# Nanobody variants against bacterial acetyl-coenzyme A synthetase

The target was bacterial acetyl-coenzyme A synthetase.

Target sequence: MPVEEIGEAAAVPVMDEIRGRAVEMYVSLRPGLAPSKEIEEKVTKAIETKIGKIARPKNVWIVADMPKTRSGKIMRRVIAGISNFADVGDTTTLSNPEIVEDIRHHVQSEKLARGEVPRELSPQETEEIKAFGHAE

Starting nanobody binder, numbered sequentially: ELQLVESGGGLVQAGGSLTVSCAASGRTSSIIAMGWSRQAPGKERELVAGISIYGNTHYADTVKGRFTISRDNAKNTLYLQMNSLKPEDTAMYYCAALGRENPYKSKPYWGQGTQVTVSG

A model of the two together, with the target as the first chain:
């Protein structure tokens, strides 16, 4: 990710009524930096420049930390569940399980406020979200 | 179980003002977001306004500058101040909340609605 403020980044799928499928980006910042709209715009611009405007993420979420295993692997399944209002599964294996509720409150509060209301996912969509986290 | 009850609807003349309220009760500690939607006869339900836990507000283009959303966290009450009302604002107004169902999932909750009718 060619944005110098970014420490870690993860892309997750989101099921979208208009697009069918879209992508949301989750990023954490290098130490000492504060979230800002400028950083969010830099992330979006970098994706558009590298891949094209059609790859523009639906949302960019700046989070304090990513949910991780004890070995440091980012658990994309958890973030994908949050973005889709889906079951995130058991979080007891994370090294930082407390971060999940912080991310959920941030992301889902903003989504509701913007009119992104949860809908029931099909069984296929549910399994796709679960499987995506494991493939990444 | 989380319950949402809207109040404050009624009949008002065009150009007038009205405040609708949504009182949350039950498992209110599970609430992570709230907002307002409306449904006019023969139309689909649409977002009116939302407020995030950070206080960020969002409004439909049709109500910007006329409506103000706010929340009293101590009373678990959501408000919508509606000014400069138009006949087109006539609708059933619904309170929405996003609450935790269990440690792994969140669920939307809706109130029964309060009718706002703008005449003239």
């Amino acid at each position: 990710m060619p944005v110098e403020e970014i420490g870690e980044a993860a892309a997750v799928p989101v099921m979208d009524e208009i697009r069918g499928r879209a992508v949301e980006m989750y990023v954490s910042l290098r130490p000492g930096l504060a979230p800002s709209k400028e950083i969010e715009e830099k992330v979006t611009k970098a994706i558009e420049t590298k891949i094209g405007k059609i790859a523009r993420p639906k949302n960019v979420w700046i989070v304090a930390d990513m949910p991780k295993t004890r070995s440091g692997k980012i658990m994309r399944r958890v973030i994908a569940g949050i973005s889709n209002f889906a079951d995130v599964g058991d979080t007891t294996t994370l090294s930082n399980p407390e971060i999940v509720e912080d991310i959920r409150h941030h992301v889902q509060s903003e989504k509701l406020a913007r009119g992104e209301v949860p809908r029931e996912l099909s069984p296929q969509e549910t399994e796709e979200i679960k499987a995506f986290g494991h493939a990444e | 179980e989380l319950q949402l009850v809207e109040s404050g609807g009624g009949l008002v003349q065009a150009g007038g003002s009205l405040t609708v309220s949504c009182a949350a009760s039950g498992r209110t500690s599970s609430i992570i977001a709230m907002g307002w939607s409306r449904q006019a006869p023969g139309k689909e339900r649409e977002l009116v306004a939302g407020i995030s836990i950070y206080g960020n507000t969002h409004y439909a283009d049709t109500v910007k500058g006329r409506f103000t959303i706010s929340r009293d966290n101590a009373k678990n009450t959501l408000y919508l101040q509606m000014n400069s009302l138009k006949p087109e604002d006539t609708a059933m107004y619904y309170c929405a909340a996003l609450g935790r169902e269990n440690p792994y999932k969140s669920k939307p909750y809706w109130g029964q609605g309060t009718q706002v009718t703008v005449s003239g």

All structures and binding outcomes described here were predicted by computation, not measured.

## 1. H to G at position 58

The first change removed the side chain of H58 in the binder's CDR2 loop, whose contacts were unknown because the starting design had no reliable pose. The variant scored below the start. It could not be placed confidently either, leaving the decline unexplained.

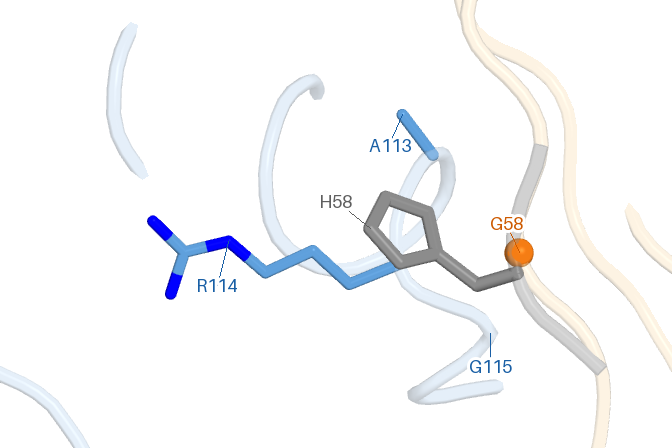
H (gray) to G (orange) at position 58, with the old binder overlaid on the new pose and target A113, R114 and G115 in blue. Each close-up shows one of several predicted models, with close polar atoms joined by dashes; the text goes by what most predictions agree on, which may be fewer bonds.

## 2. R to D at position 100

In CDR3 of the starting design, R100, also without assignable contacts, became aspartate. This design ranked far higher and was carried forward. D100 formed a salt bridge with target R104 and both hydrogen-bonded to and packed against target H105. Pairing opposite charges probably outweighed repulsion from nearby target E101.

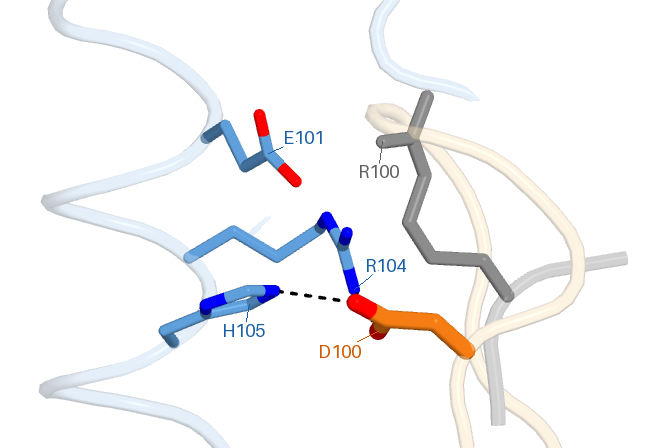
R to D at position 100, with target E101, R104 and H105.

## 3. H to G at position 58

Glycine again replaced H58, which now hydrogen-bonded to target E110 and lay against A113 and R114. The result scored far below the best design so far. No dependable pose remained, suggesting that the ring helped anchor CDR2 at the end of the target helix.

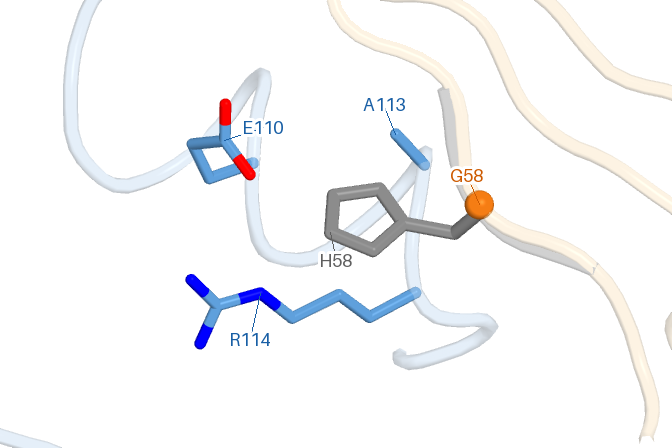
H to G at position 58, overlaid on the earlier pose, with target E110, A113 and R114.

## 4. D to H at position 100

Histidine replaced D100, the partner of target R104 and H105. The design ranked far lower, and its placement became uncertain. A mostly neutral histidine presumably could not replace the salt bridge.

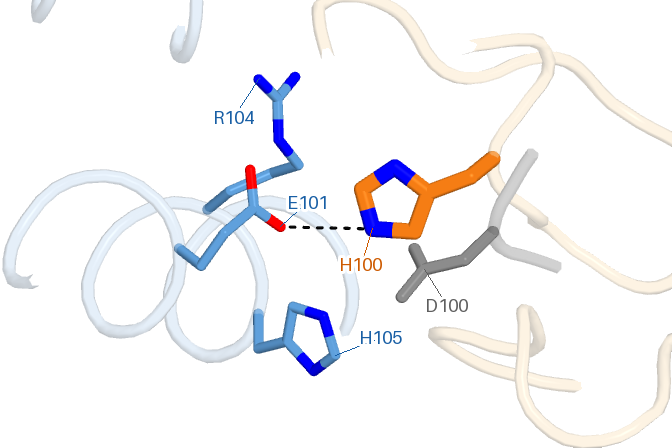
D to H at position 100, with target E101, R104 and H105.

## 5. I to H at position 32

In CDR1, I32 rested against target H105 and S109. With histidine there, the variant scored below the best design so far. H32 retained only the H105 contact, while other contacts rearranged: binder K105 reached target D87, but binder L47 left target R114. An aliphatic side chain may have fitted this helix face better than a polar ring.

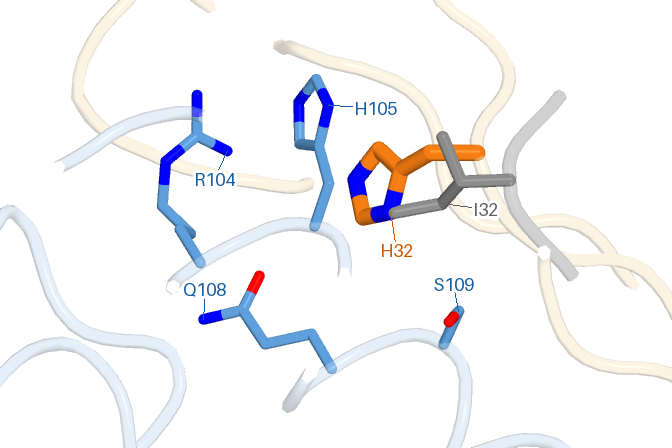
I to H at position 32, with target R104, H105, Q108 and S109.

## 6. P to R at position 103

Arginine replaced P103 in CDR3, which made a backbone hydrogen bond to target R104. The variant ranked higher and became the best design so far. That bond persisted, and binder Y104 gained a backbone-to-backbone hydrogen bond with target V88, although Y104 lost contact with target T91 and binder I53 with target H105. Since arginine added no contact of its own, the benefit may have come from relieving proline's constraint on the loop.

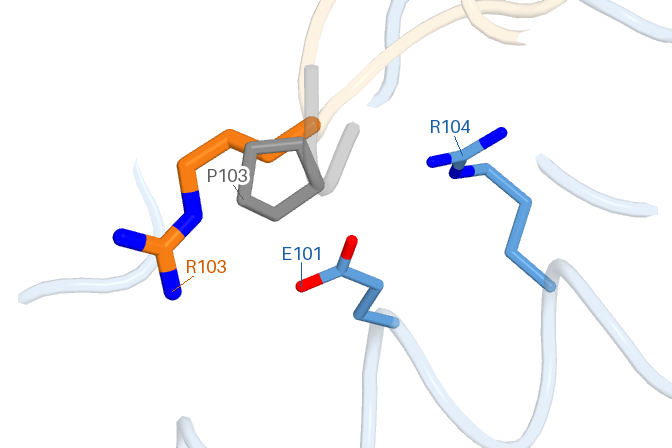
P to R at position 103, with target E101 and R104.

## 7. H to G at position 58

With D100 and R103 in the binder, H58 still touched target E110, A113 and R114 when it was changed to glycine. The design ranked far lower. It had no trustworthy pose, so the altered CDR3 apparently could not compensate for the missing ring.

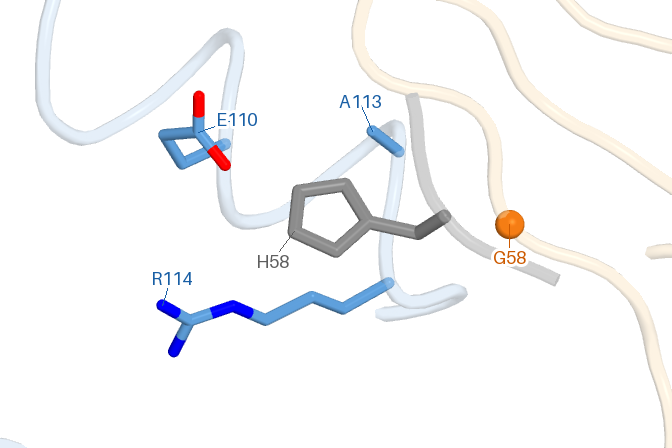
H to G at position 58, with target E110, A113 and R114.

## 8. Y to V at position 54

Y54 in CDR2, which leaned on target H106, was shortened to valine. This variant scored far below the best design so far. V54 made no consistent contact, the pose shifted, and binder N56 lost its packing against target E110. Valine was probably too short to reach H106.

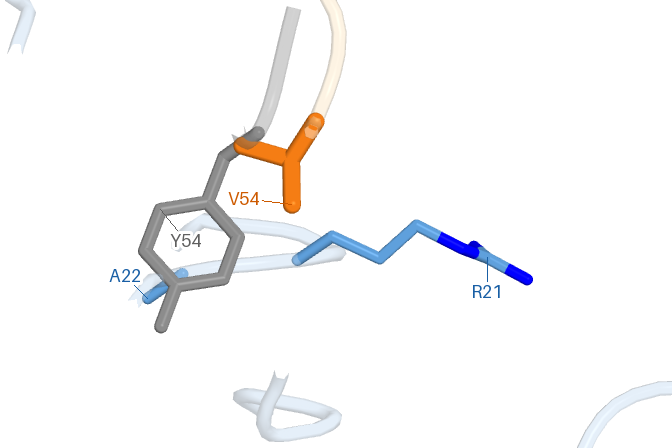
Y to V at position 54, with the old binder overlaid on the new pose and target R21 and A22.

## 9. D to R at position 100

Restoring the starting arginine removed the aspartate that engaged target R104 and H105. The design ranked far lower and could no longer be positioned with confidence. Placing a positive charge beside target R104 likely turned attraction into repulsion.

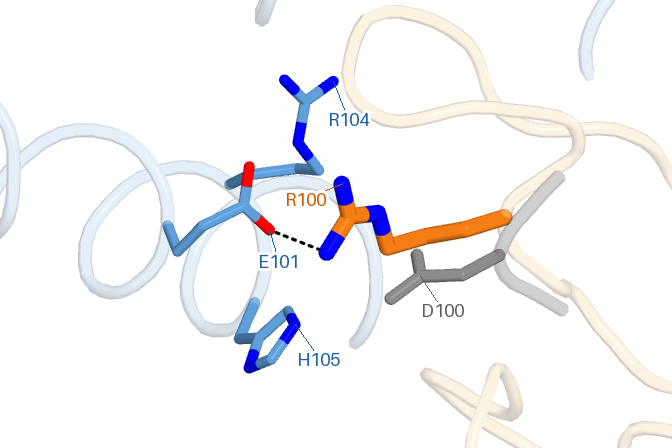
D to R at position 100, with target E101, R104 and H105.

## 10. R to K at position 103

Lysine took the place of R103, which had a backbone hydrogen bond to target R104. The two designs scored about level, and arginine was retained. K103 kept the bond and touched target E101, while binder Y104 traded its hydrogen bond with target V88 for packing against T91. Either flexible, positive residue seemed to serve.

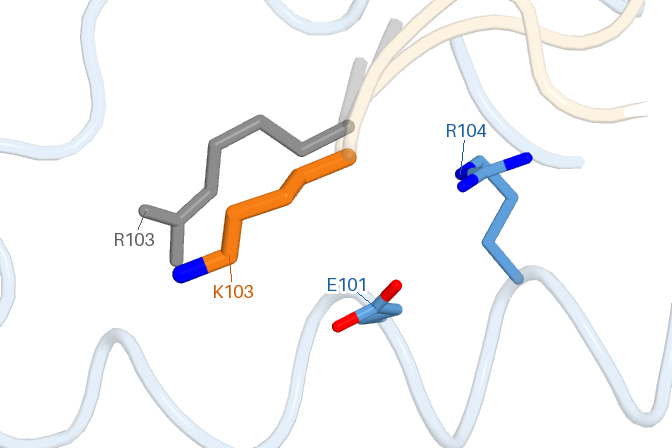
R to K at position 103, with target E101 and R104.

## 11. H to E at position 58

H58, in contact with target E110, A113 and R114, became glutamate. The result ranked far lower than the best design so far. No reliable pose emerged, plausibly because glutamate lacked a ring for packing and brought negative charge toward target E110.

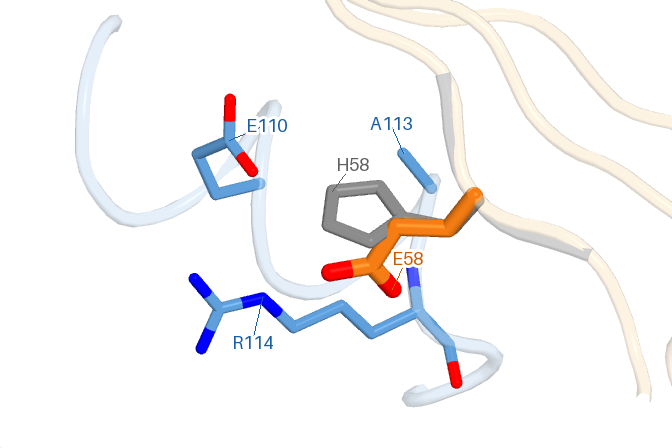
H to E at position 58, overlaid on the earlier pose, with target E110, A113 and R114.

## 12. P to L at position 108

Leucine replaced P108, a CDR3 residue lying against target P118. The variant scored above the best design so far and succeeded it. L108 touched both V117 and P118 of the target. Broader hydrophobic packing on this loop probably outweighed a lost hydrogen bond between binder S106 and target R104.

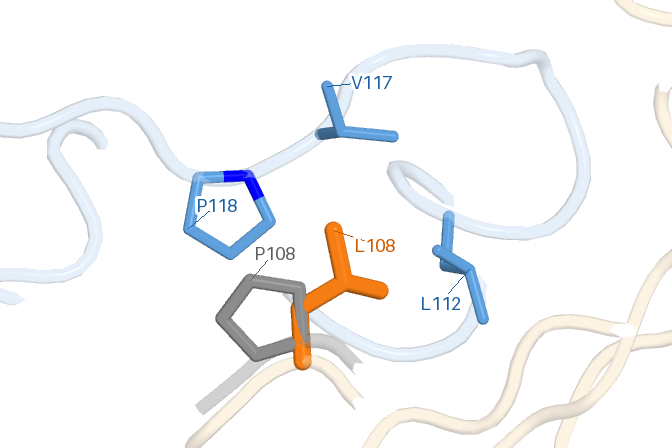
P to L at position 108, with target L112, V117 and P118.

## 13. Y to Q at position 54

Y54, still resting on target H106, was changed to glutamine. The ranking was essentially unchanged, and tyrosine stayed. Q54 packed against H106 and hydrogen-bonded to it. Taken with valine, this suggested that reach mattered more than aromaticity.

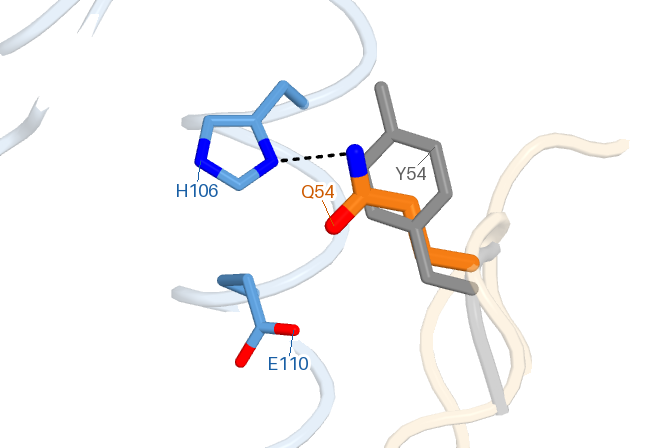
Y to Q at position 54, with target H106 and E110.

## 14. H to W at position 58

Tryptophan replaced H58, which bonded to target E110 and packed against A113 and R114. This design scored on a par with the best design so far and was not adopted. W58 lacked the hydrogen bond but covered target A113, R114 and G115, amid several contact changes elsewhere. Ring packing therefore appeared to be what histidine and tryptophan supplied and glycine and glutamate did not.

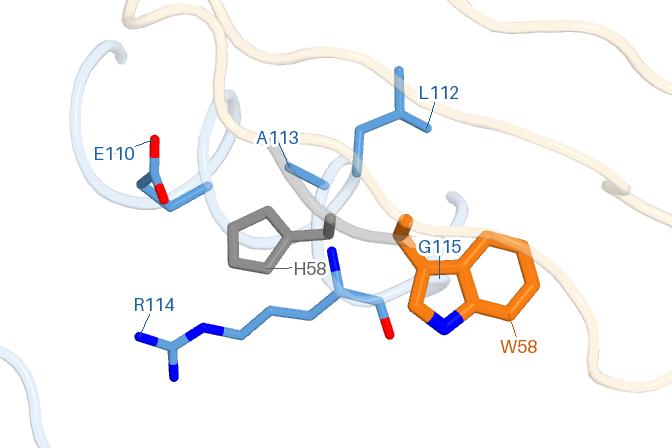
H to W at position 58, with target E110, L112, A113, R114 and G115.

## 15. S to T at position 52

S52 in CDR2 touched target S109 and E110, hydrogen-bonding to the latter. With threonine there, the design ranked about the same, so serine remained. T52 preserved the packing, but both it and binder N56 lacked hydrogen bonds to E110. A new backbone hydrogen bond from binder I32 to target S109 may have offset the losses.

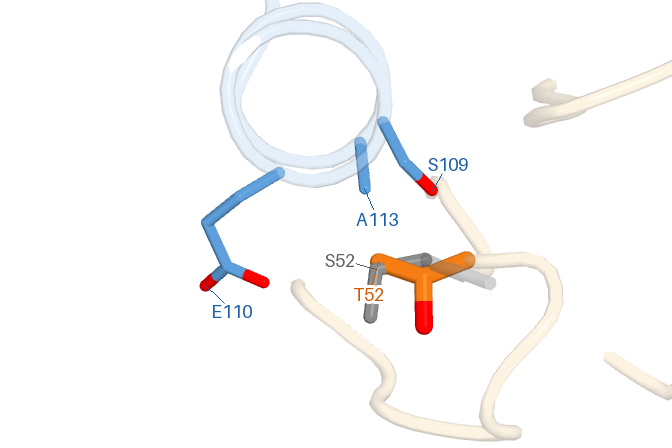
S to T at position 52, with target S109, E110 and A113.

## 16. L to F at position 98

Phenylalanine replaced L98 in CDR3, which nestled among target F85, Q108, L112 and P118. The variant scored far below the best design so far. F98 touched only target L112 and V117, and binder framework residue L47 lost target R114 and G115. The larger, rigid ring probably fitted poorly and disturbed neighboring packing.

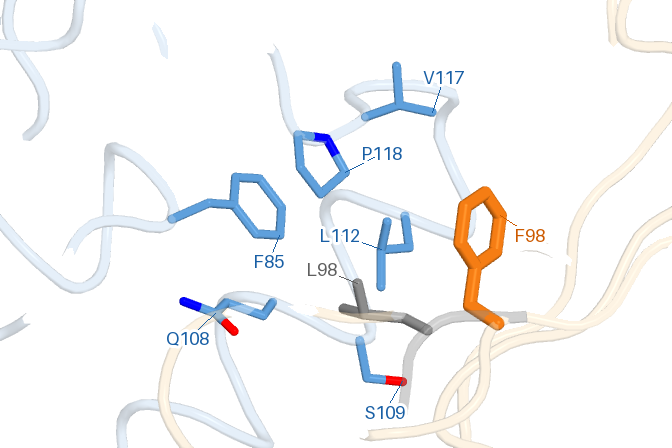
L to F at position 98, with target F85, Q108, S109, L112, V117 and P118.

## Final design and target preferences

Design 12 was the best overall, combining R to D at position 100, P to R at position 103 and P to L at position 108. It ranked far higher than the start, and its interface was predicted with moderate confidence.

Final sequence: ELQLVESGGGLVQAGGSLTVSCAASGRTSSIIAMGWSRQAPGKERELVAGISIYGNTHYADTVKGRFTISRDNAKNTLYLQMNSLKPEDTAMYYCAALGDENRYKSKLYWGQGTQVTVSG

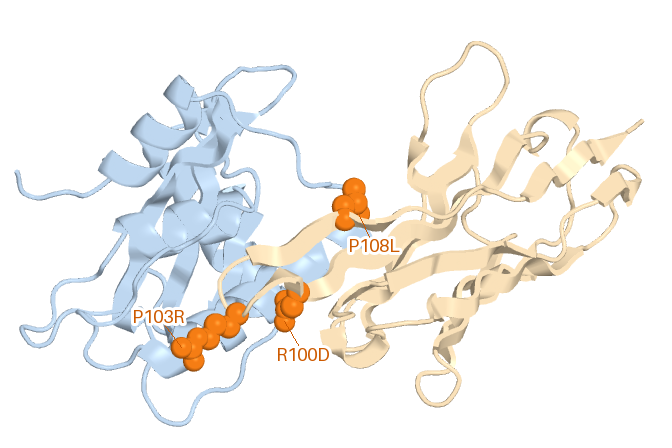
The final complex, with the target pale blue, the binder pale orange and side chains that differ from the start as orange spheres.

The predictions favored a binder that engaged the target's helical stretch from E101 to R114 and the loops beside it. In the binder's CDR3, this meant aspartate at position 100 opposite target R104, leucine at 98 among target F85, Q108, L112 and P118, and leucine at 108 against target V117 and P118. At binder position 103, arginine or lysine was preferred to proline. In CDR2, the predictions favored a histidine or tryptophan ring at 58 and a side chain at 54 long enough to reach target H106, while tolerating serine or threonine at 52.

The binder residues predicted to be worth avoiding were arginine or histidine at 100, glycine or glutamate at 58, valine at 54, phenylalanine at 98 and, less severely, histidine at 32.